User: What surface does this 70-residue minibinder cover on its target, an SRPBCC domain-containing protein from Caulobacteraceae?

Target: MAVKIEHRIGIAAPANIIWEVMFDVSAWTQWSAIYAEATGEVRFGGSLALTLALPDHPPRPVKATILDWTPDEAIHWKTKGFLMETTRYLEIEKLAETGCLFSNGEIFSGFGTRYLSRSRLRDLREGYGALGEGLKARAEALWRARADEPALAL

Starting binder: SEEDEEELYRLLMEVYAPSGSEESFRYIRKNRRQFPSMTPEEQQALLNRVRFRRLLNAVEDADEEALLLQ

The two are predicted to dock like this:
Amino acid sequence: MAVKIEHRIGIAAPANIIWEVMFDVSAWTQWSAIYAEATGEVRFGGSLALTLALPDHPPRPVKATILDWTPDEAIHWKTKGFLMETTRYLEIEKLAETGCLFSNGEIFSGFGTRYLSRSRLRDLREGYGALGEGLKARAEALWRARADEPALAL
Amino acid sequence: SEEDEEELYRLLMEVYAPSGSEESFRYIRKNRRQFPSMTPEEQQALLNRVRFRRLLNAVEDADEEALLLQ
Repeated sequence: MAVKIEHRIGIAAPANIIWEVMFDVSAWTQWSAIYAEATGEVRFGGSLALTLALPDHPPRPVKATILDWTPDEAIHWKTKGFLMETTRYLEIEKLAETGCLFSNGEIFSGFGTRYLSRSRLRDLREGYGALGEGLKARAEALWRARADEPALAL
Repeated sequence: SEEDEEELYRLLMEVYAPSGSEESFRYIRKNRRQFPSMTPEEQQALLNRVRFRRLLNAVEDADEEALLLQ
């Protein structure tokens, strides 16, 4: 038994610019909207320590195990919950040189999924939407700044 | 390892072979060929990547209402 939530958003920036923002875990507190604390490294066998802070919900610690990552494309990690395992994903799909589709979501598996209310999943998906908007804003601003500096933007 | 090579082939066939496309079979053959020369970390990442695609496919087949966006 599995449940998925996902948010998708277009970002007007090259994949490598989006990746630069996405890969820097310690900066997630500045743009992600939902991670009040973020430490750790995206590396094989690595761990992330996150604090998930959704509006109107108490902050919740999240311990993540990196499953896979591909520069300019994706970061996947695993978390554990009550009788439940999740796979969290951030993914960039290149559509053009300066236009990408960013998808971020979570797949919940196991018996504990039966205890996930629709309103809780909706709130979480809305939080992932806010994360997507934050990434879009930061990546597009970074790209515009580099495009306005020809010697640096080449 | 030999166990990981067999697992990779099984996963690749399960996930990509059903499309029947030439592109999918090229992907299967390429990754199967390259797998022994990958580092253990790259091997694990590839296995996890194909497992993720399997999980995603299974969710799409089993419960479209899981999106909660009716």

Expert: Its third helix lies across the target's strands and reaches Phe44 in a loop. That surface mixes nonpolar and aromatic residues, including Leu67, Tyr89 and Ile107, with charged ones such as Lys4, Asp68 and Glu91. All structures and outcomes here are computed, not measured. Each mutant is compared with the reference, the best design so far.

User: Binder Ala66, late in helix 3, makes no lasting target contact. Is A66S an upgrade?

Expert: No, more of a predicted sidegrade, so the reference stays. Serine finds no partner either, although binder Gln44 now touches target Phe44.

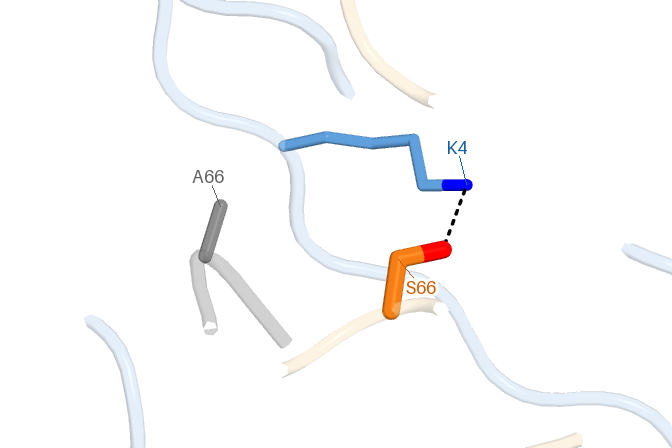
A66S is overlaid near target Lys4, with the old side chain gray, the new one orange and the target residue blue. In every panel, a dashed line is a polar contact in that particular model; some don't hold up in repeat predictions, and the text doesn't count them.

User: Binder Val59 rests against target Lys4. Could V59T weaken the interaction?

Expert: Unlikely; predicted binding stays similar, and valine remains. The pose shifts, with Thr59 touching target Ala2 and Lys4, and binder Gln70 meeting target Arg118. Threonine's similar shape probably lets it stand in for valine.

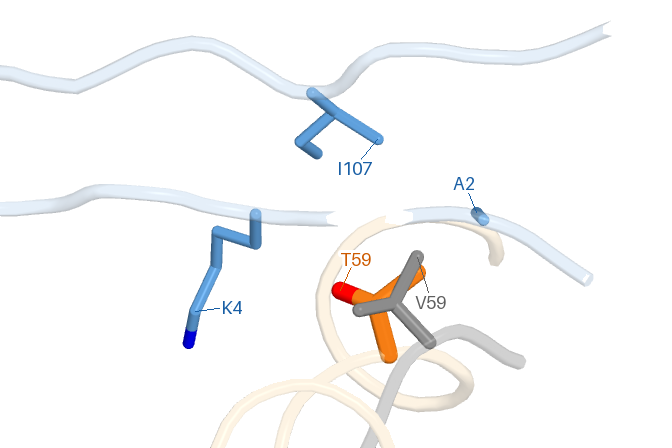
V59T is shown with target Ala2, Lys4 and Ile107.

User: Binder Leu67 has no steady partner on the target. Explain briefly how L67A changes binding.

Expert: It leaves predicted binding as is, and is not kept. Binder Val59 picks up target Ala2, but the alanine stays outside the interface, which may explain the tolerance.

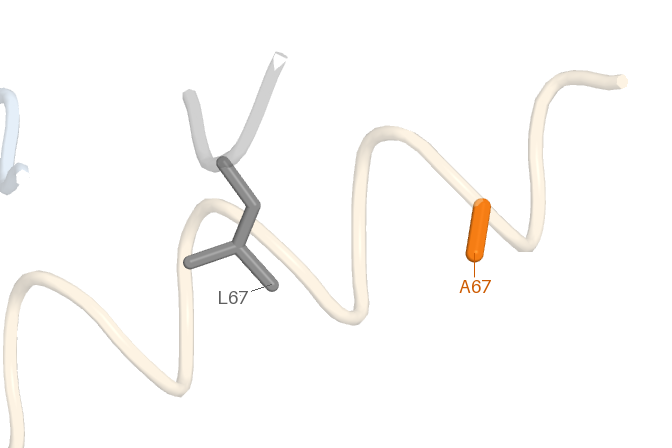
L67A is shown with no target residue close enough to draw.

User: Binder Asp63, in helix 3, holds no stable target contact. How would D63Y change the interaction?

Expert: It is predicted to weaken it, so aspartate stays. The mutant cannot be placed reliably on the target, leaving no contacts to explain the loss.

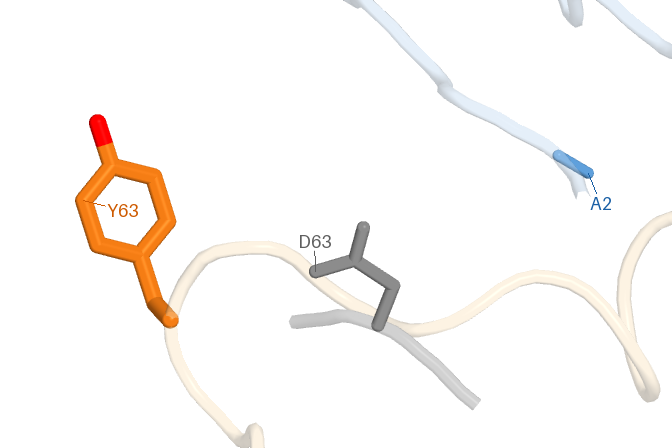
D63Y is laid onto the reference pose near target Ala2.

User: Binder Leu69, near the chain's end, does not engage the target consistently. Is L69D an upgrade?

Expert: No, the prediction is a sidegrade, and the reference holds. Binder Phe52 gains contact with target Ile107, while the aspartate stays unpaired, probably too peripheral to matter.

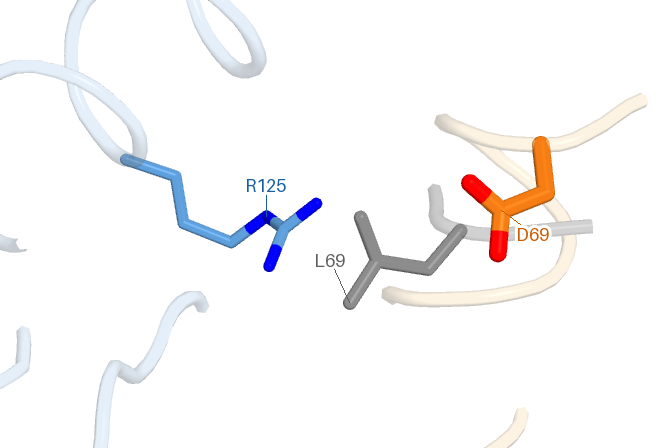
L69D is shown with target Arg125.

User: Binder Ser24 sits in helix 2, off the interface. Could S24G weaken the interaction?

Expert: Unlikely; it is expected to stay similar, and serine is retained. Glycine also makes no target contact, and although it can loosen helices, this site seems to tolerate it.

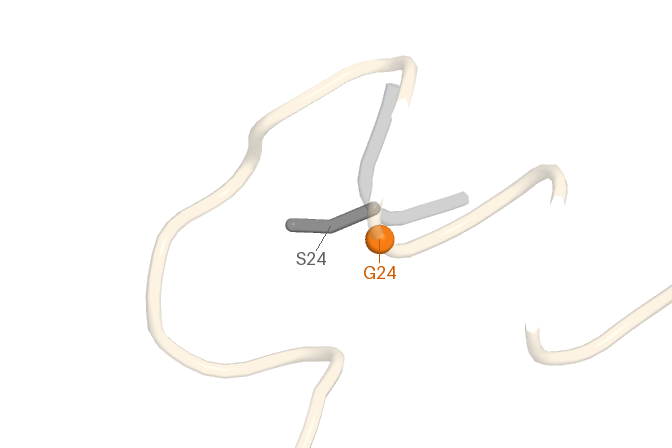
S24G is shown with no target residue in drawing range.

User: Binder Asn48 touches target Leu67 and hydrogen-bonds to its backbone. How does N48F change binding?

Expert: Modelled binding is about the same, so asparagine stays. In a shifted pose, the ring meets target Asp68 and His76. Binder Phe52 gains target Glu91 and Ile107, and binder Arg53 pairs with target Glu6. However, binder Glu41 and Ala45 leave target Phe44, and binder Arg49 lies less snugly against target Asp68. The gains and losses plausibly cancel.

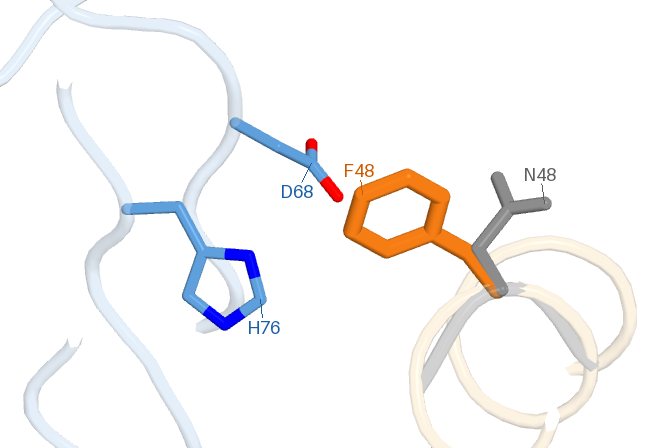
N48F is shown with target Asp68 and His76, with the old binder laid onto the new pose.

User: Binder Val15, in helix 1, has no regular target contact. How would V15L change the interaction?

Expert: It would weaken it greatly, by the prediction, and is dropped. No dependable pose emerges. Leucine might disturb the binder's own fold, but interface contacts offer no explanation.

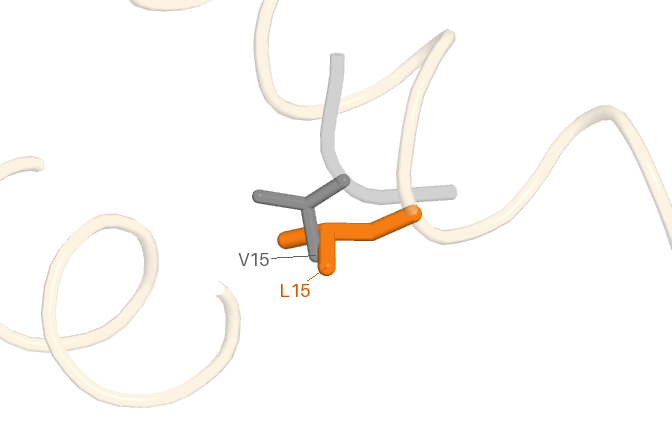
V15L is shown with no target residue near enough to include.

User: Binder Leu56 leans on target Lys4. Is L56K an upgrade?

Expert: Yes, a predicted upgrade, and this mutant becomes the reference. Lys56 forms salt bridges with target Glu6 and Glu91 and lies against Tyr89 and Ile107. Lysine likely suits this mixed patch because its hydrocarbon stem covers nonpolar surface while its charged tip reaches the acids.

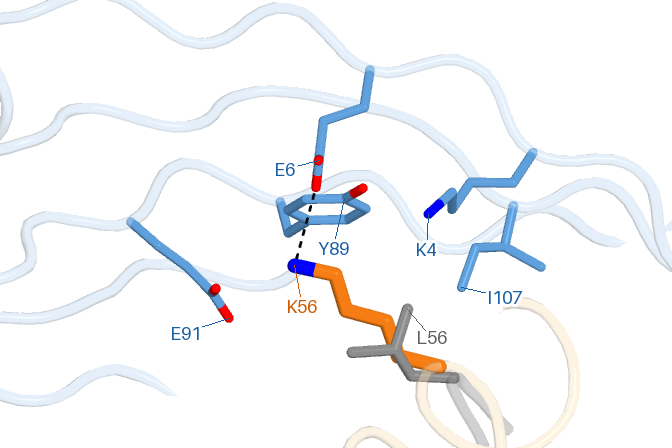
L56K is shown with target Lys4, Glu6, Tyr89, Glu91 and Ile107.

User: Binder Val59 still contacts target Lys4. Could V59E weaken the interaction?

Expert: Yes, predicted binding falls sharply, so valine stays. No reliable pose remains, despite the opposite charge on Lys4. Since threonine is tolerated, the site may prefer a compact, uncharged side chain.

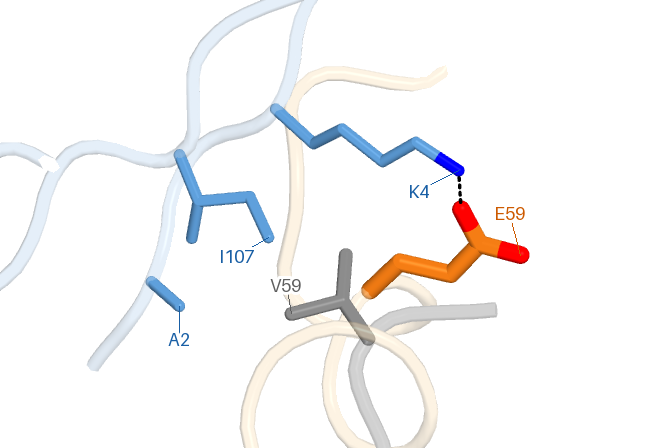
V59E is shown with target Ala2, Lys4 and Ile107.

User: Binder Asn48 retains its hydrogen bond to the backbone of target Leu67. Explain briefly how N48D changes binding.

Expert: It severely erodes predicted binding and is set aside. The binder's placement becomes uncertain. Aspartate lacks asparagine's hydrogen-bond donor, but so does the tolerated phenylalanine, so the likelier problem is negative charge near target Asp68.

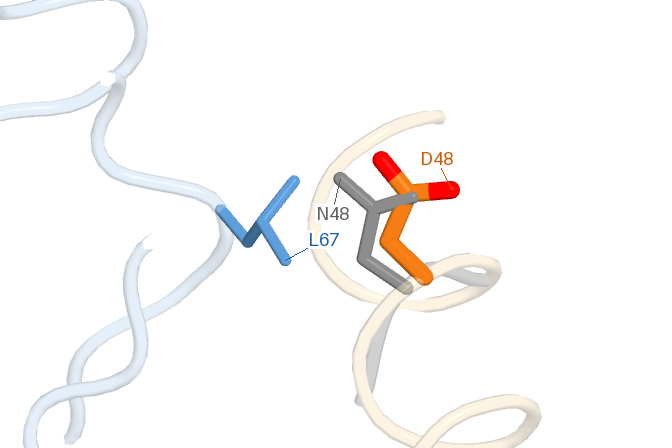
N48D is laid onto the reference pose beside target Leu67.

User: Binder Ala45 touches target Phe44. How would A45R change the interaction?

Expert: It is predicted to strengthen it, and joins L56K in the reference. Arg45 keeps the Phe44 contact, lies along target Trp69, hydrogen-bonds to that residue's backbone and forms a salt bridge with target Asp68. Its length and charge apparently engage partners beyond alanine's reach.

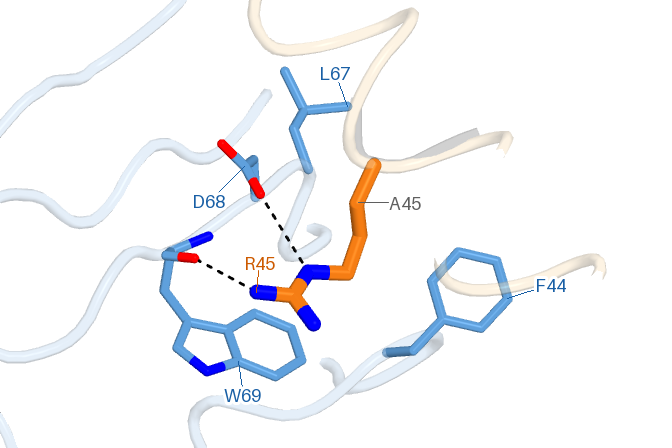
A45R is shown with target Phe44, Leu67, Asp68 and Trp69.

User: Binder Phe52 sits against target His76, Thr87 and Tyr89. Is F52L an upgrade?

Expert: No, a predicted downgrade, so phenylalanine stays. Leucine touches the same residues, but the salt bridges from binder Arg53 to target Glu91 and from binder Lys56 to target Glu6 disappear. The broader ring may fill this patch better and help position its neighbors.

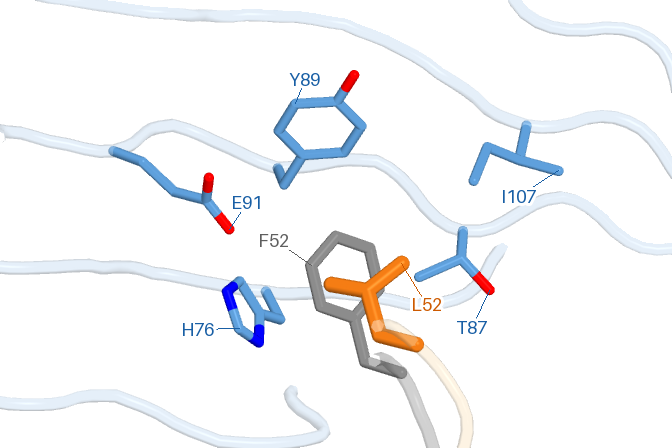
F52L is shown with target His76, Thr87, Tyr89, Glu91 and Ile107.

User: Binder Asp63 still lacks a steady target partner. Could D63E weaken the interaction?

Expert: Unlikely; it is expected to strengthen it, and the substitution enters the reference. Glu63 forms a salt bridge with target Lys4, which binder Glu60 now touches too. Glutamate probably supplies both the reach that aspartate lacks and the charge that tyrosine lacks.

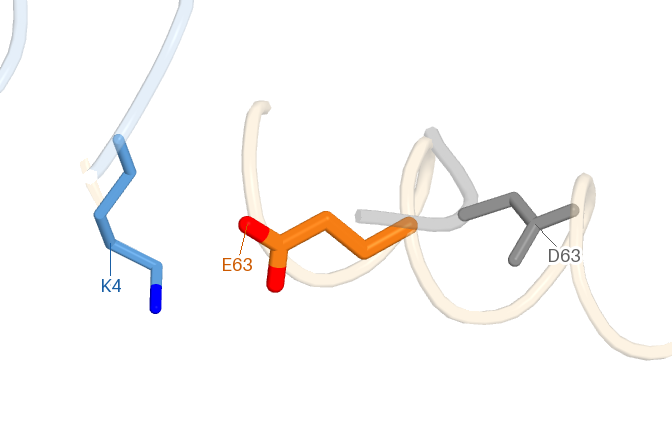
D63E is shown with target Lys4.

User: Binder Glu60 touches target Lys4 and lies near the like charge of target Glu6. How does E60Y change binding?

Expert: It erodes predicted binding heavily, so glutamate stays. Tyrosine finds no lasting contact, and binder Arg53 loses its salt bridge to target Glu91. Keeping an acid beside Lys4 may matter more than relieving repulsion from Glu6.

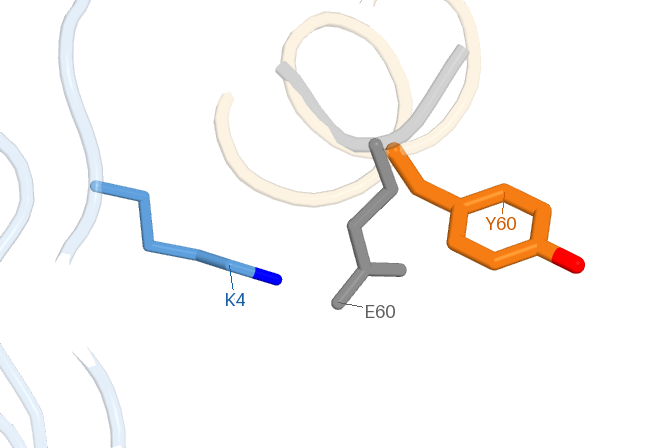
E60Y is shown with target Lys4.

User: Binder Lys56 pairs with target Glu6 and Glu91 and contacts Tyr89 and Ile107. How would K56W change the interaction?

Expert: It would weaken the modelled interaction, so lysine is kept. Tryptophan touches target Lys4 and Tyr89 but cannot form salt bridges. Binder Val59 gains target Ala2, yet binder Arg53 loses its pairing with target Glu91, and binder Arg49 and Glu60 no longer sit tightly against target Asp68 and Lys4, respectively. As with leucine, nonpolar bulk seems a poor replacement for positive charge here.

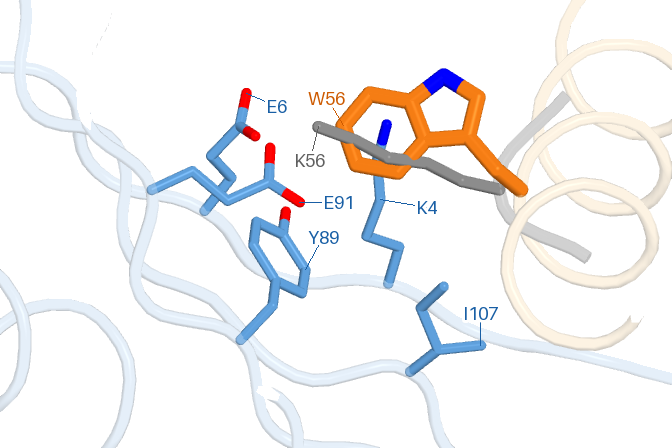
K56W is shown with target Lys4, Glu6, Tyr89, Glu91 and Ile107.

User: Binder Phe52 still covers target His76, Thr87 and Tyr89. Is F52E an upgrade?

Expert: No, a large predicted downgrade, and the reference stands. The mutant has no trustworthy pose. Glutamate likely gives up the aromatic contact while bringing negative charge close to target Asp68 and Glu91.

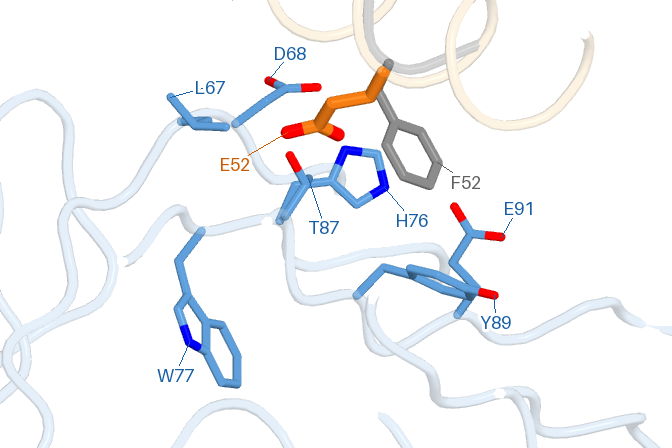
F52E is laid onto the reference pose with target Leu67, Asp68, His76, Trp77, Thr87, Tyr89 and Glu91.

User: Which design is best overall?

Expert: The mutant combining A45R, L56K and D63E. Its predicted binding is far better than the starting binder's, and its interface is modelled with confidence.

Final binder: SEEDEEELYRLLMEVYAPSGSEESFRYIRKNRRQFPSMTPEEQQRLLNRVRFRRLKNAVEDAEEEALLLQ

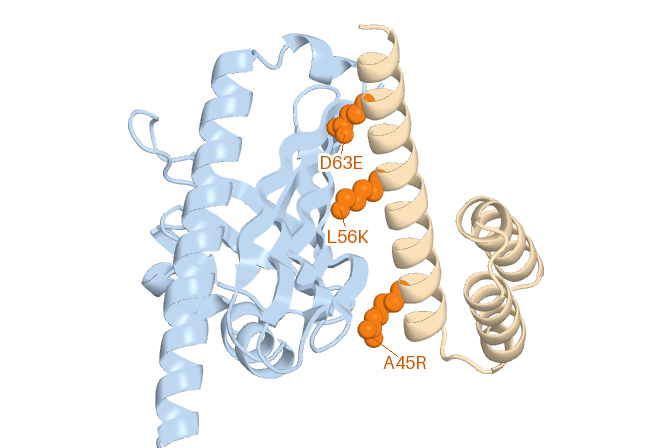
The final complex shows the target in pale blue and the binder in pale orange, with the A45R, L56K and D63E side chains as orange spheres.

User: What does this target want from a binder?

Expert: The predictions favor a helix with an aromatic center flanked by matching charges. Binder Phe52 covers target His76, Thr87 and Tyr89, while binder Leu55 meets target Ile107. Long, positive side chains serve the acids: binder Arg45 and Arg49 for target Asp68, binder Arg53 for target Glu91, and binder Lys56 for target Glu6 and Glu91. Arg45 also covers target Phe44 and Trp69. Around target Lys4, the binder does best with glutamates at 60 and 63 and a compact, neutral residue at 59.

The substitutions at binder positions 24, 66, 67 and 69 make little predicted difference. The predictions argue against acids at 48, 52 and 59, bulky aromatics at 56, 60 and 63, and leucine in place of either Phe52 or Val15, even though Val15 lies outside the interface.